# Designing a minibinder against molybdopterin synthase catalytic subunit

Our target is the molybdopterin synthase catalytic subunit: MEFVSLDTPLSARDEVALIPPVSGGNVNSNELGLFKITDTTITVQDVTKPIRGNDAGAVVTFLGTVRDNTMGRATAYLEYEAYAPMAEKKMAEIANEARDKWGIKRMAMIHRVGRLEIGQVSVAVGVASPHRKDGFEACQYAMDRLKQIVPIWKREVWCDGEEEWVKPDPVYFQNSPNR

We start from this minibinder: MSEEERKEFERISAILNEAMEEVEKRNLSEQEKELIKSFIQALEMARDDPEVGADFARFLLRRFARIFGLDIDVR

Co-folded model of the target and the binder:
Amino acid sequence: MEFVSLDTPLSARDEVALIPPVSGGNVNSNELGLFKITDTTITVQDVTKPIRGNDAGAVVTFLGTVRDNTMGRATAYLEYEAYAPMAEKKMAEIANEARDKWGIKRMAMIHRVGRLEIGQVSVAVGVASPHRKDGFEACQYAMDRLKQIVPIWKREVWCDGEEEWVKPDPVYFQNSPNR
Amino acid sequence: MSEEERKEFERISAILNEAMEEVEKRNLSEQEKELIKSFIQALEMARDDPEVGADFARFLLRRFARIFGLDIDVR
């Protein structure tokens, strides 16, 4: 109850003053590609266009889509939340890790926030690499690391009207995942 | 991060840490325990990043309070 004893409400003044524009967070590019939190529809082209280049012999993409169930329980919809500036920084960090491990040329990672319906794309990854094996491995790594270190939370809303908040990745199983 | 932003981060961080300690006393599901671990990890990210730290910490506190049903007003 002590924590609920903050009598001073978070005023509109405090929120306005303390919620600066998301710093480059809507579109955050670096030399490796594009790392973005979005509240709009994701297409595969959103991750392939920023990674194009003639120095790559392979382009690998992954689309994560909203399933109609989780462990057999019927899903009505999902809601994702993230703090874009930090999430985008962590995505870029993952791309640097993948470059160091596999020598990939470019990577793009886009995650959608807000309400998502069944079948909609929640996350897209694109990897441009010299050869396909490194591209596949880097793409899998990116998704595993995204679930481990990118601060994105999911609210699952079930068809029976119940809801629960989850971290999308079972973090306790991913302490040091092997490639 | 300015000195004022650092003070704000420390204030928010202290509130969130105390809230997490109180919630950890409850009979939590494994999923709720994993949520708390994710907030601990995220708060460390906020501490390590002077550019976004205070704003991110405030985001975390609001989300934590919403998820665990706490009536916390951040100033």
């Amino acid at each position: 109850m002590e924590f609920v004893s903050l009598d001073t409400p978070l005023s509109a003044r405090d929120e306005v003053a303390l919620i600066p524009p998301v710093s480059g967070g809507n579109v955050n590019s670096n030399e490796l590609g594009l790392f973005k939190i979005t509240d709009t529809t994701i297409t595969v082209q959103d991750v392939t266009k920023p990674i194009r280049g003639n120095d790559a012999g392979a382009v690998v993409t992954f689309l994560g889509t909203v399933r109609d169930n989780t462990m057999g329980r019927a899903t009505a919809y999902l809601e994702y939340e993230a703090y874009a500036p930090m999430a985008e920084k962590k995505m870029a960090e993952i791309a640097n890790e993948a470059r160091d491990k596999w020598g990939i040329k470019r990577m793009a990672m886009i995650h959608r926030v807000g309400r998502l319906e069944i079948g909609q794309v929640s996350v897209a990854v694109g990897v441009a690499s010299p050869h396909r094996k490194d591209g596949f491995e880097a793409c899998q790594y990116a998704m595993d690391r995204l679930k481990q270190i990118v601060p994105i939370w999911k609210r699952e809303v079930w068809c029976d009207g119940e809801e629960e908040w989850v971290k999308p990745d079972p973090v306790y199983f991913q302490n040091s995942p092997n490639r | 991060m300015s000195e004022e932003e650092r003070k704000e981060f420390e204030r928010i961080s202290a509130i969130l840490n105390e809230a997490m300690e109180e919630v950890e006393k409850r009979n939590l599901s494994e999923q709720e325990k994993e949520l708390i671990k994710s907030f601990i990890q995220a708060l460390e990210m906020a501490r390590d990043d002077p550019e976004v730290g205070a704003d991110f910490a405030r985001f975390l506190l609001r989300r934590f309070a919403r998820i665990f049903g706490l009536d916390i007003d951040v100033r």

All structures and outcomes here are computed predictions, not measurements, and real binding may differ.

1. We begin with M45→E, in the binder's second helix. Computationally, this binder compares very unfavorably with the running best, our starting design. The methionine nestles against target M86, K90, I149 and P151. Glutamate trades that packing for a salt bridge to K90, the pose shifts, and binder D49 loses contact with target M86. A charge pair seems poor payment for leaving a largely greasy patch.

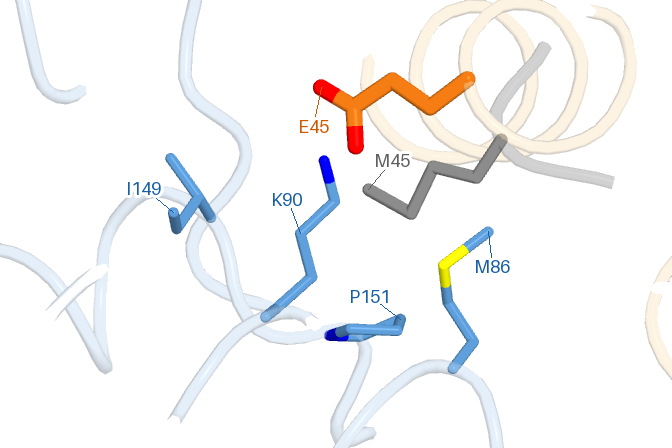
M45→E, with the old side chain in gray, the new one in orange, and target M86, K90, I149 and P151 in blue. These views use one predicted model apiece and draw its polar contacts as dashes; the description keeps to bonds found in a majority of the models.

2. The V52→A variant is predicted to bind about as well as the running best. This loop valine rests on target Y83 and P85, while alanine, in a shifted pose, only grazes Y83 and M86. The valine's packing apparently adds little, but with no gain we keep it.

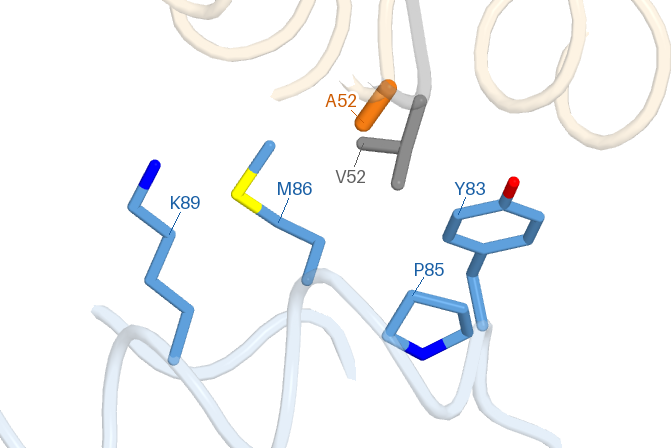
V52→A beside target Y83, P85, M86 and K89.

3. We assess E18→D, and the modelled binder performs like the running best. Neither acid at this first-helix position makes lasting contact with the target. The pose moves and binder D55 slips off target Y83, at no evident cost.

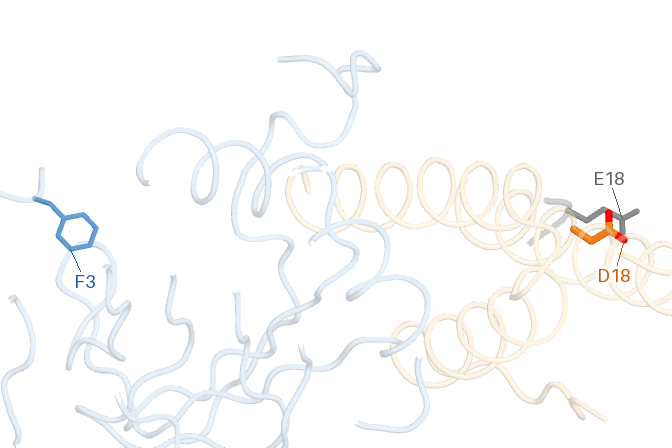
E18→D, shown with target F3.

4. Put simply, M45→I is expected to make the binder stick far less tightly. Of methionine's target partners, isoleucine keeps only K90. Again the pose shifts and binder D49 leaves target M86. Being hydrophobic is evidently not enough, and the patch probably needs methionine's long, flexible reach.

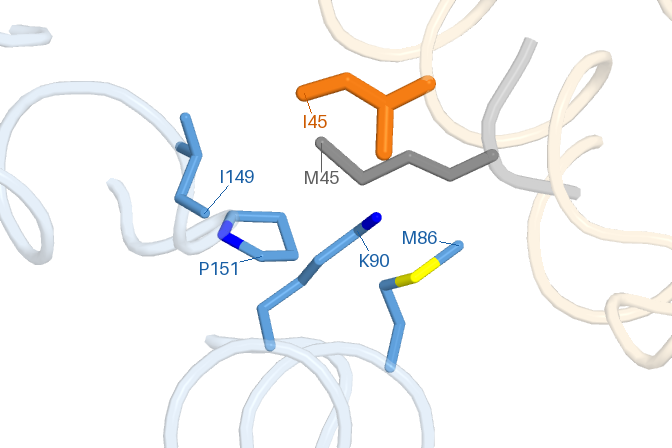
M45→I beside target M86, K90, I149 and P151.

5. Computationally, the binder carrying F56→Y, in the third helix, compares unfavorably with the running best. Both rings lie against target Y83, M86 and P151, but with tyrosine the pose changes and binder D49 loses target M86. Perhaps the added hydroxyl is hard to accommodate in this nonpolar spot.

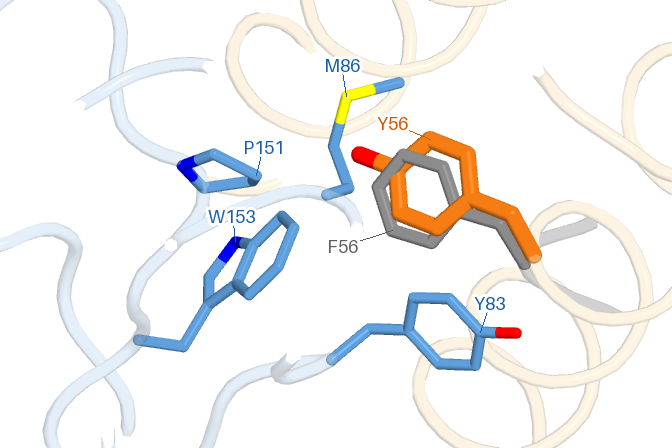
F56→Y beside target Y83, M86, P151 and W153.

6. The F59→L variant binds far worse, according to the prediction. This third-helix phenylalanine sits against target A82, Y83 and W153. With leucine there is no reliable pose, so we cannot read off new contacts. We can only infer that the broad aromatic ring helps anchor the interface.

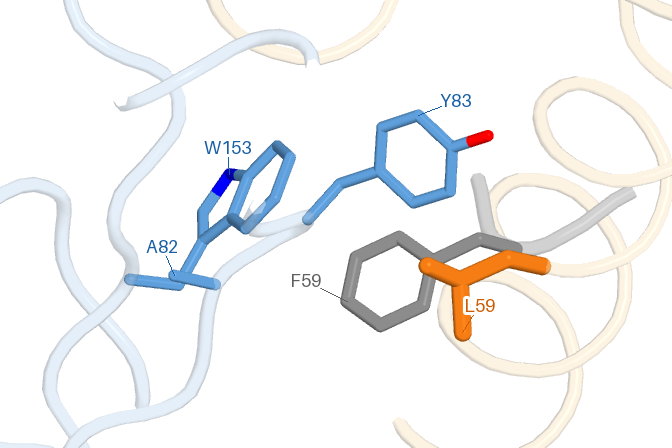
F59→L, shown with target A82, Y83 and W153.

7. We assess F56→L, and predicted binding matches the running best. Leucine holds target Y83 and M86 but gives up P151. As the pose adjusts, binder D55 gains a hydrogen bond to target Y83, and binder F39 leaves target W153. Read alongside round 5, this suggests that position 56 needs to be nonpolar more than aromatic.

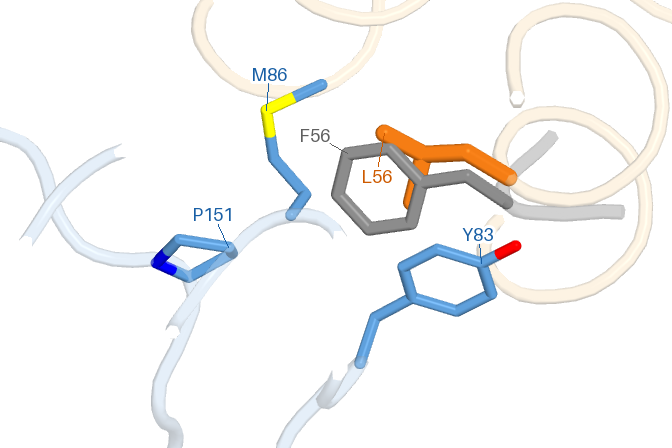
F56→L beside target Y83, M86 and P151.

8. Put simply, K37→A is predicted to make the binder stick more tightly. Neither side chain at this second-helix position steadily touches the target, so although the pose shifts, the contacts don't explain the gain. Alanine's preference for helices may contribute. This mutation joins the running best, which until now has been the starting design.

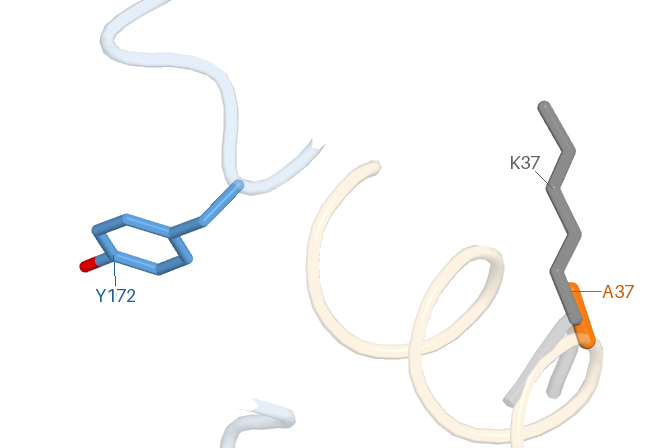
K37→A, shown with target Y172.

9. Computationally, adding D55→R gives binding comparable to the new running best. In the third helix, aspartate now only brushes target Y83, whereas arginine lies against it. Binder S38 picks up target F173, but binder F39, Q41 and V52 lose contacts with target W153, Q148 and Y83, respectively. Gains and losses may cancel, and we keep aspartate.

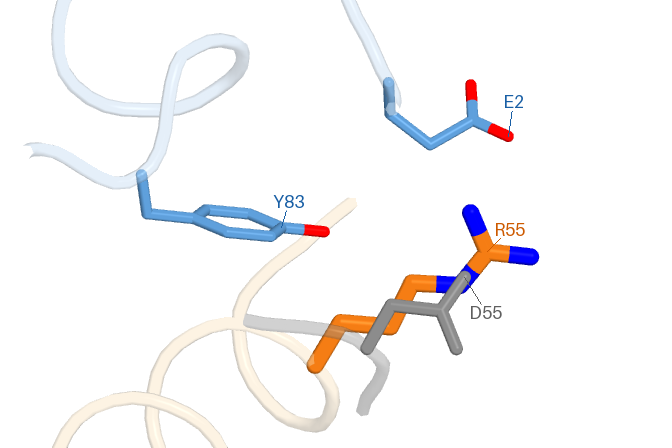
D55→R, shown with target E2 and Y83.

10. The E51→R variant is expected to bind worse. The loop glutamate forms a salt bridge with target K89, while arginine, positive like the lysine, finds no stable partner. Losing that pair probably outweighs a new hydrogen bond from binder Q31 to the backbone of target W165.

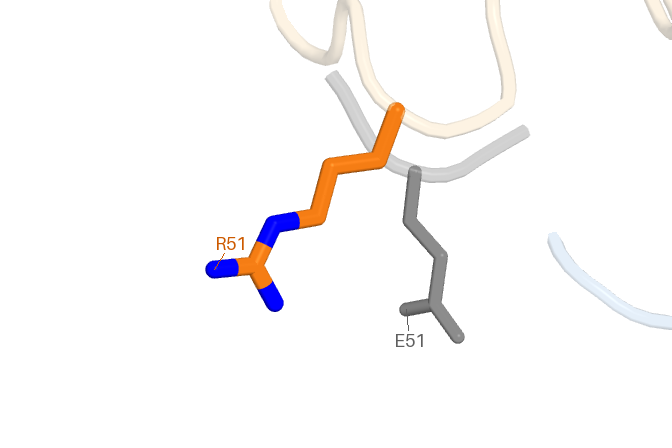
E51→R, with the old binder laid onto the new pose and no target residue near enough to draw.

11. We assess R63→L, and the modelled binder outperforms the running best. This third-helix arginine forms a salt bridge with target E81. Leucine still touches E81 and also meets target W153 and W165, and covering those tryptophans plausibly repays the lost charge pair. Elsewhere, binder F59 gains packing against target W153, and binder R66 pairs with target E79. Binder Q31 gains a hydrogen bond to the target backbone at W165, while binder Q41 loses its own at Q148. We carry R63→L forward.

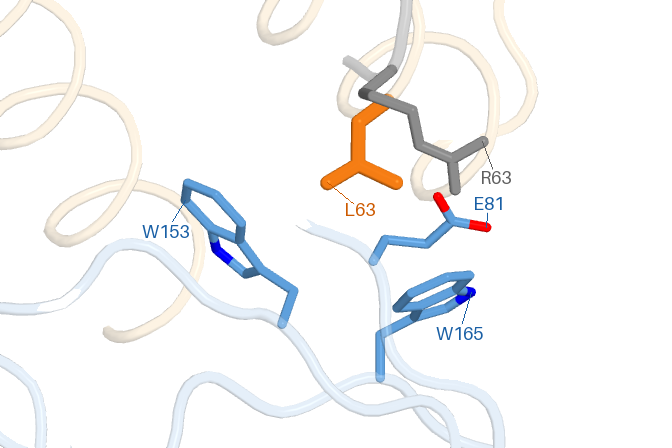
R63→L beside target E81, W153 and W165.

12. Put simply, M45→V loosens the predicted grip. Methionine here spans target M86, K90 and P151, but valine reaches only M86. A new contact between binder V52 and target M86 does not rescue it. As with isoleucine, a short, branched side chain seems unable to cover the patch.

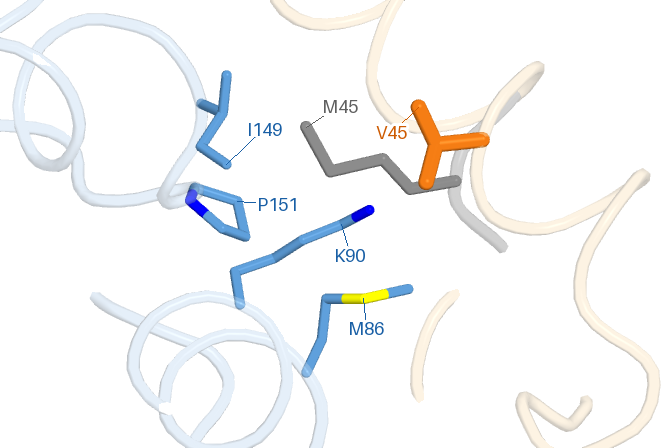
M45→V beside target M86, K90, I149 and P151.

13. Computationally, the binder carrying Q41→A is on a par with the running best. This second-helix glutamine now merely skims target V171 and Y172, and alanine settles against target F173 instead. The position looks tolerant, and we leave it unchanged.

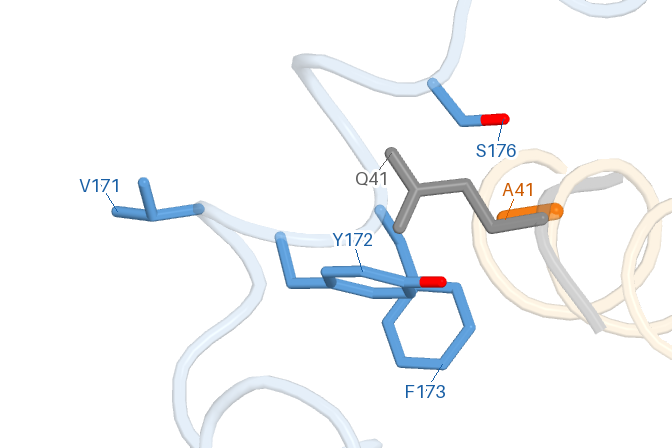
Q41→A, shown with target V171, Y172, F173 and S176.

14. The A46→M variant is predicted to bind worse. In the second helix, alanine lightly touches target M86. Methionine, though larger, makes no lasting target contact, and binder D49 loses its hold on target M86. The extra bulk may disturb the local fit.

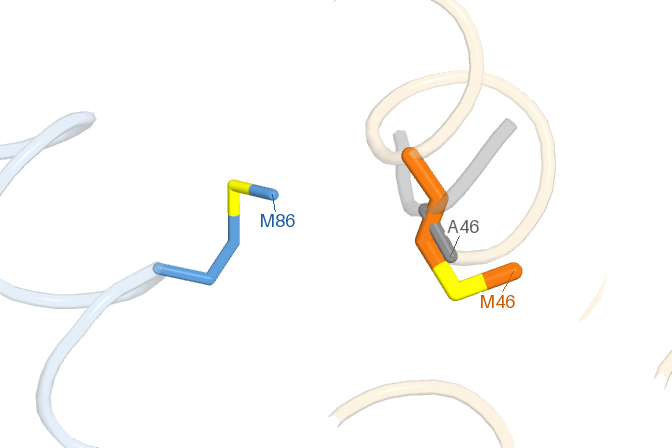
A46→M, shown with target M86.

15. We assess L63→F, and the modelled binder performs like the running best. The ring meets target E81, W153 and W165, just as leucine does. Meanwhile binder F39, M45 and V52 lose contact with target W153, M86 and Y83, respectively. More size seems to buy nothing, so leucine stays.

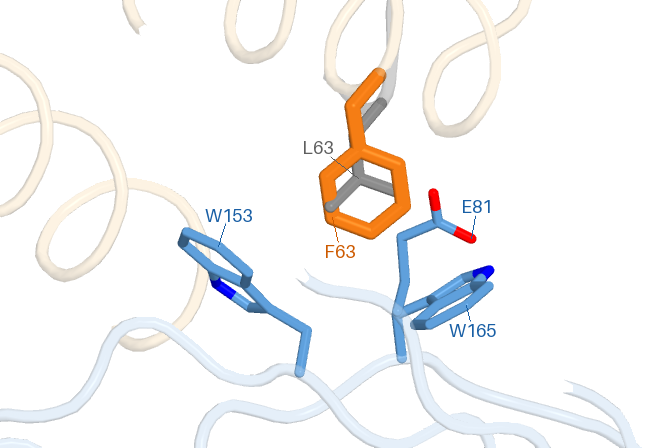
L63→F beside target E81, W153 and W165.

The best design overall carries K37→A/R63→L and is predicted, with a confidently modelled interface, to bind far better than the start: MSEEERKEFERISAILNEAMEEVEKRNLSEQEKELIASFIQALEMARDDPEVGADFARFLLRLFARIFGLDIDVR

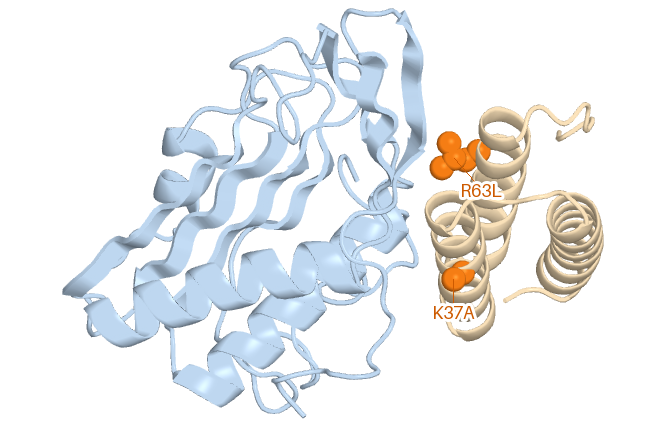
The final complex, with the target in pale blue, the binder in pale orange and the K37→A/R63→L side chains as orange spheres.

So what does this target want? The predictions favor a hydrophobic face on the binder's second and third helices, covering target Y83, M86, P151, W153 and W165. On the binder, that means a long, flexible methionine at 45, an aromatic ring at 59, and leucine or phenylalanine at 56 and 63. Binder L35, F39, A42, L60 and I67 also line the tryptophans, and binder S38 hydrogen-bonds to target W153, though these positions remain untested.

Around that core, the predictions favor an acid at binder position 51, facing target K89, and alanine at binder positions 46 and 37, the latter without a clear structural reason. They argue against a charged or short, branched residue at 45, bulk at 46, a positive charge at 51, a hydroxyl at 56, and losing the ring at 59.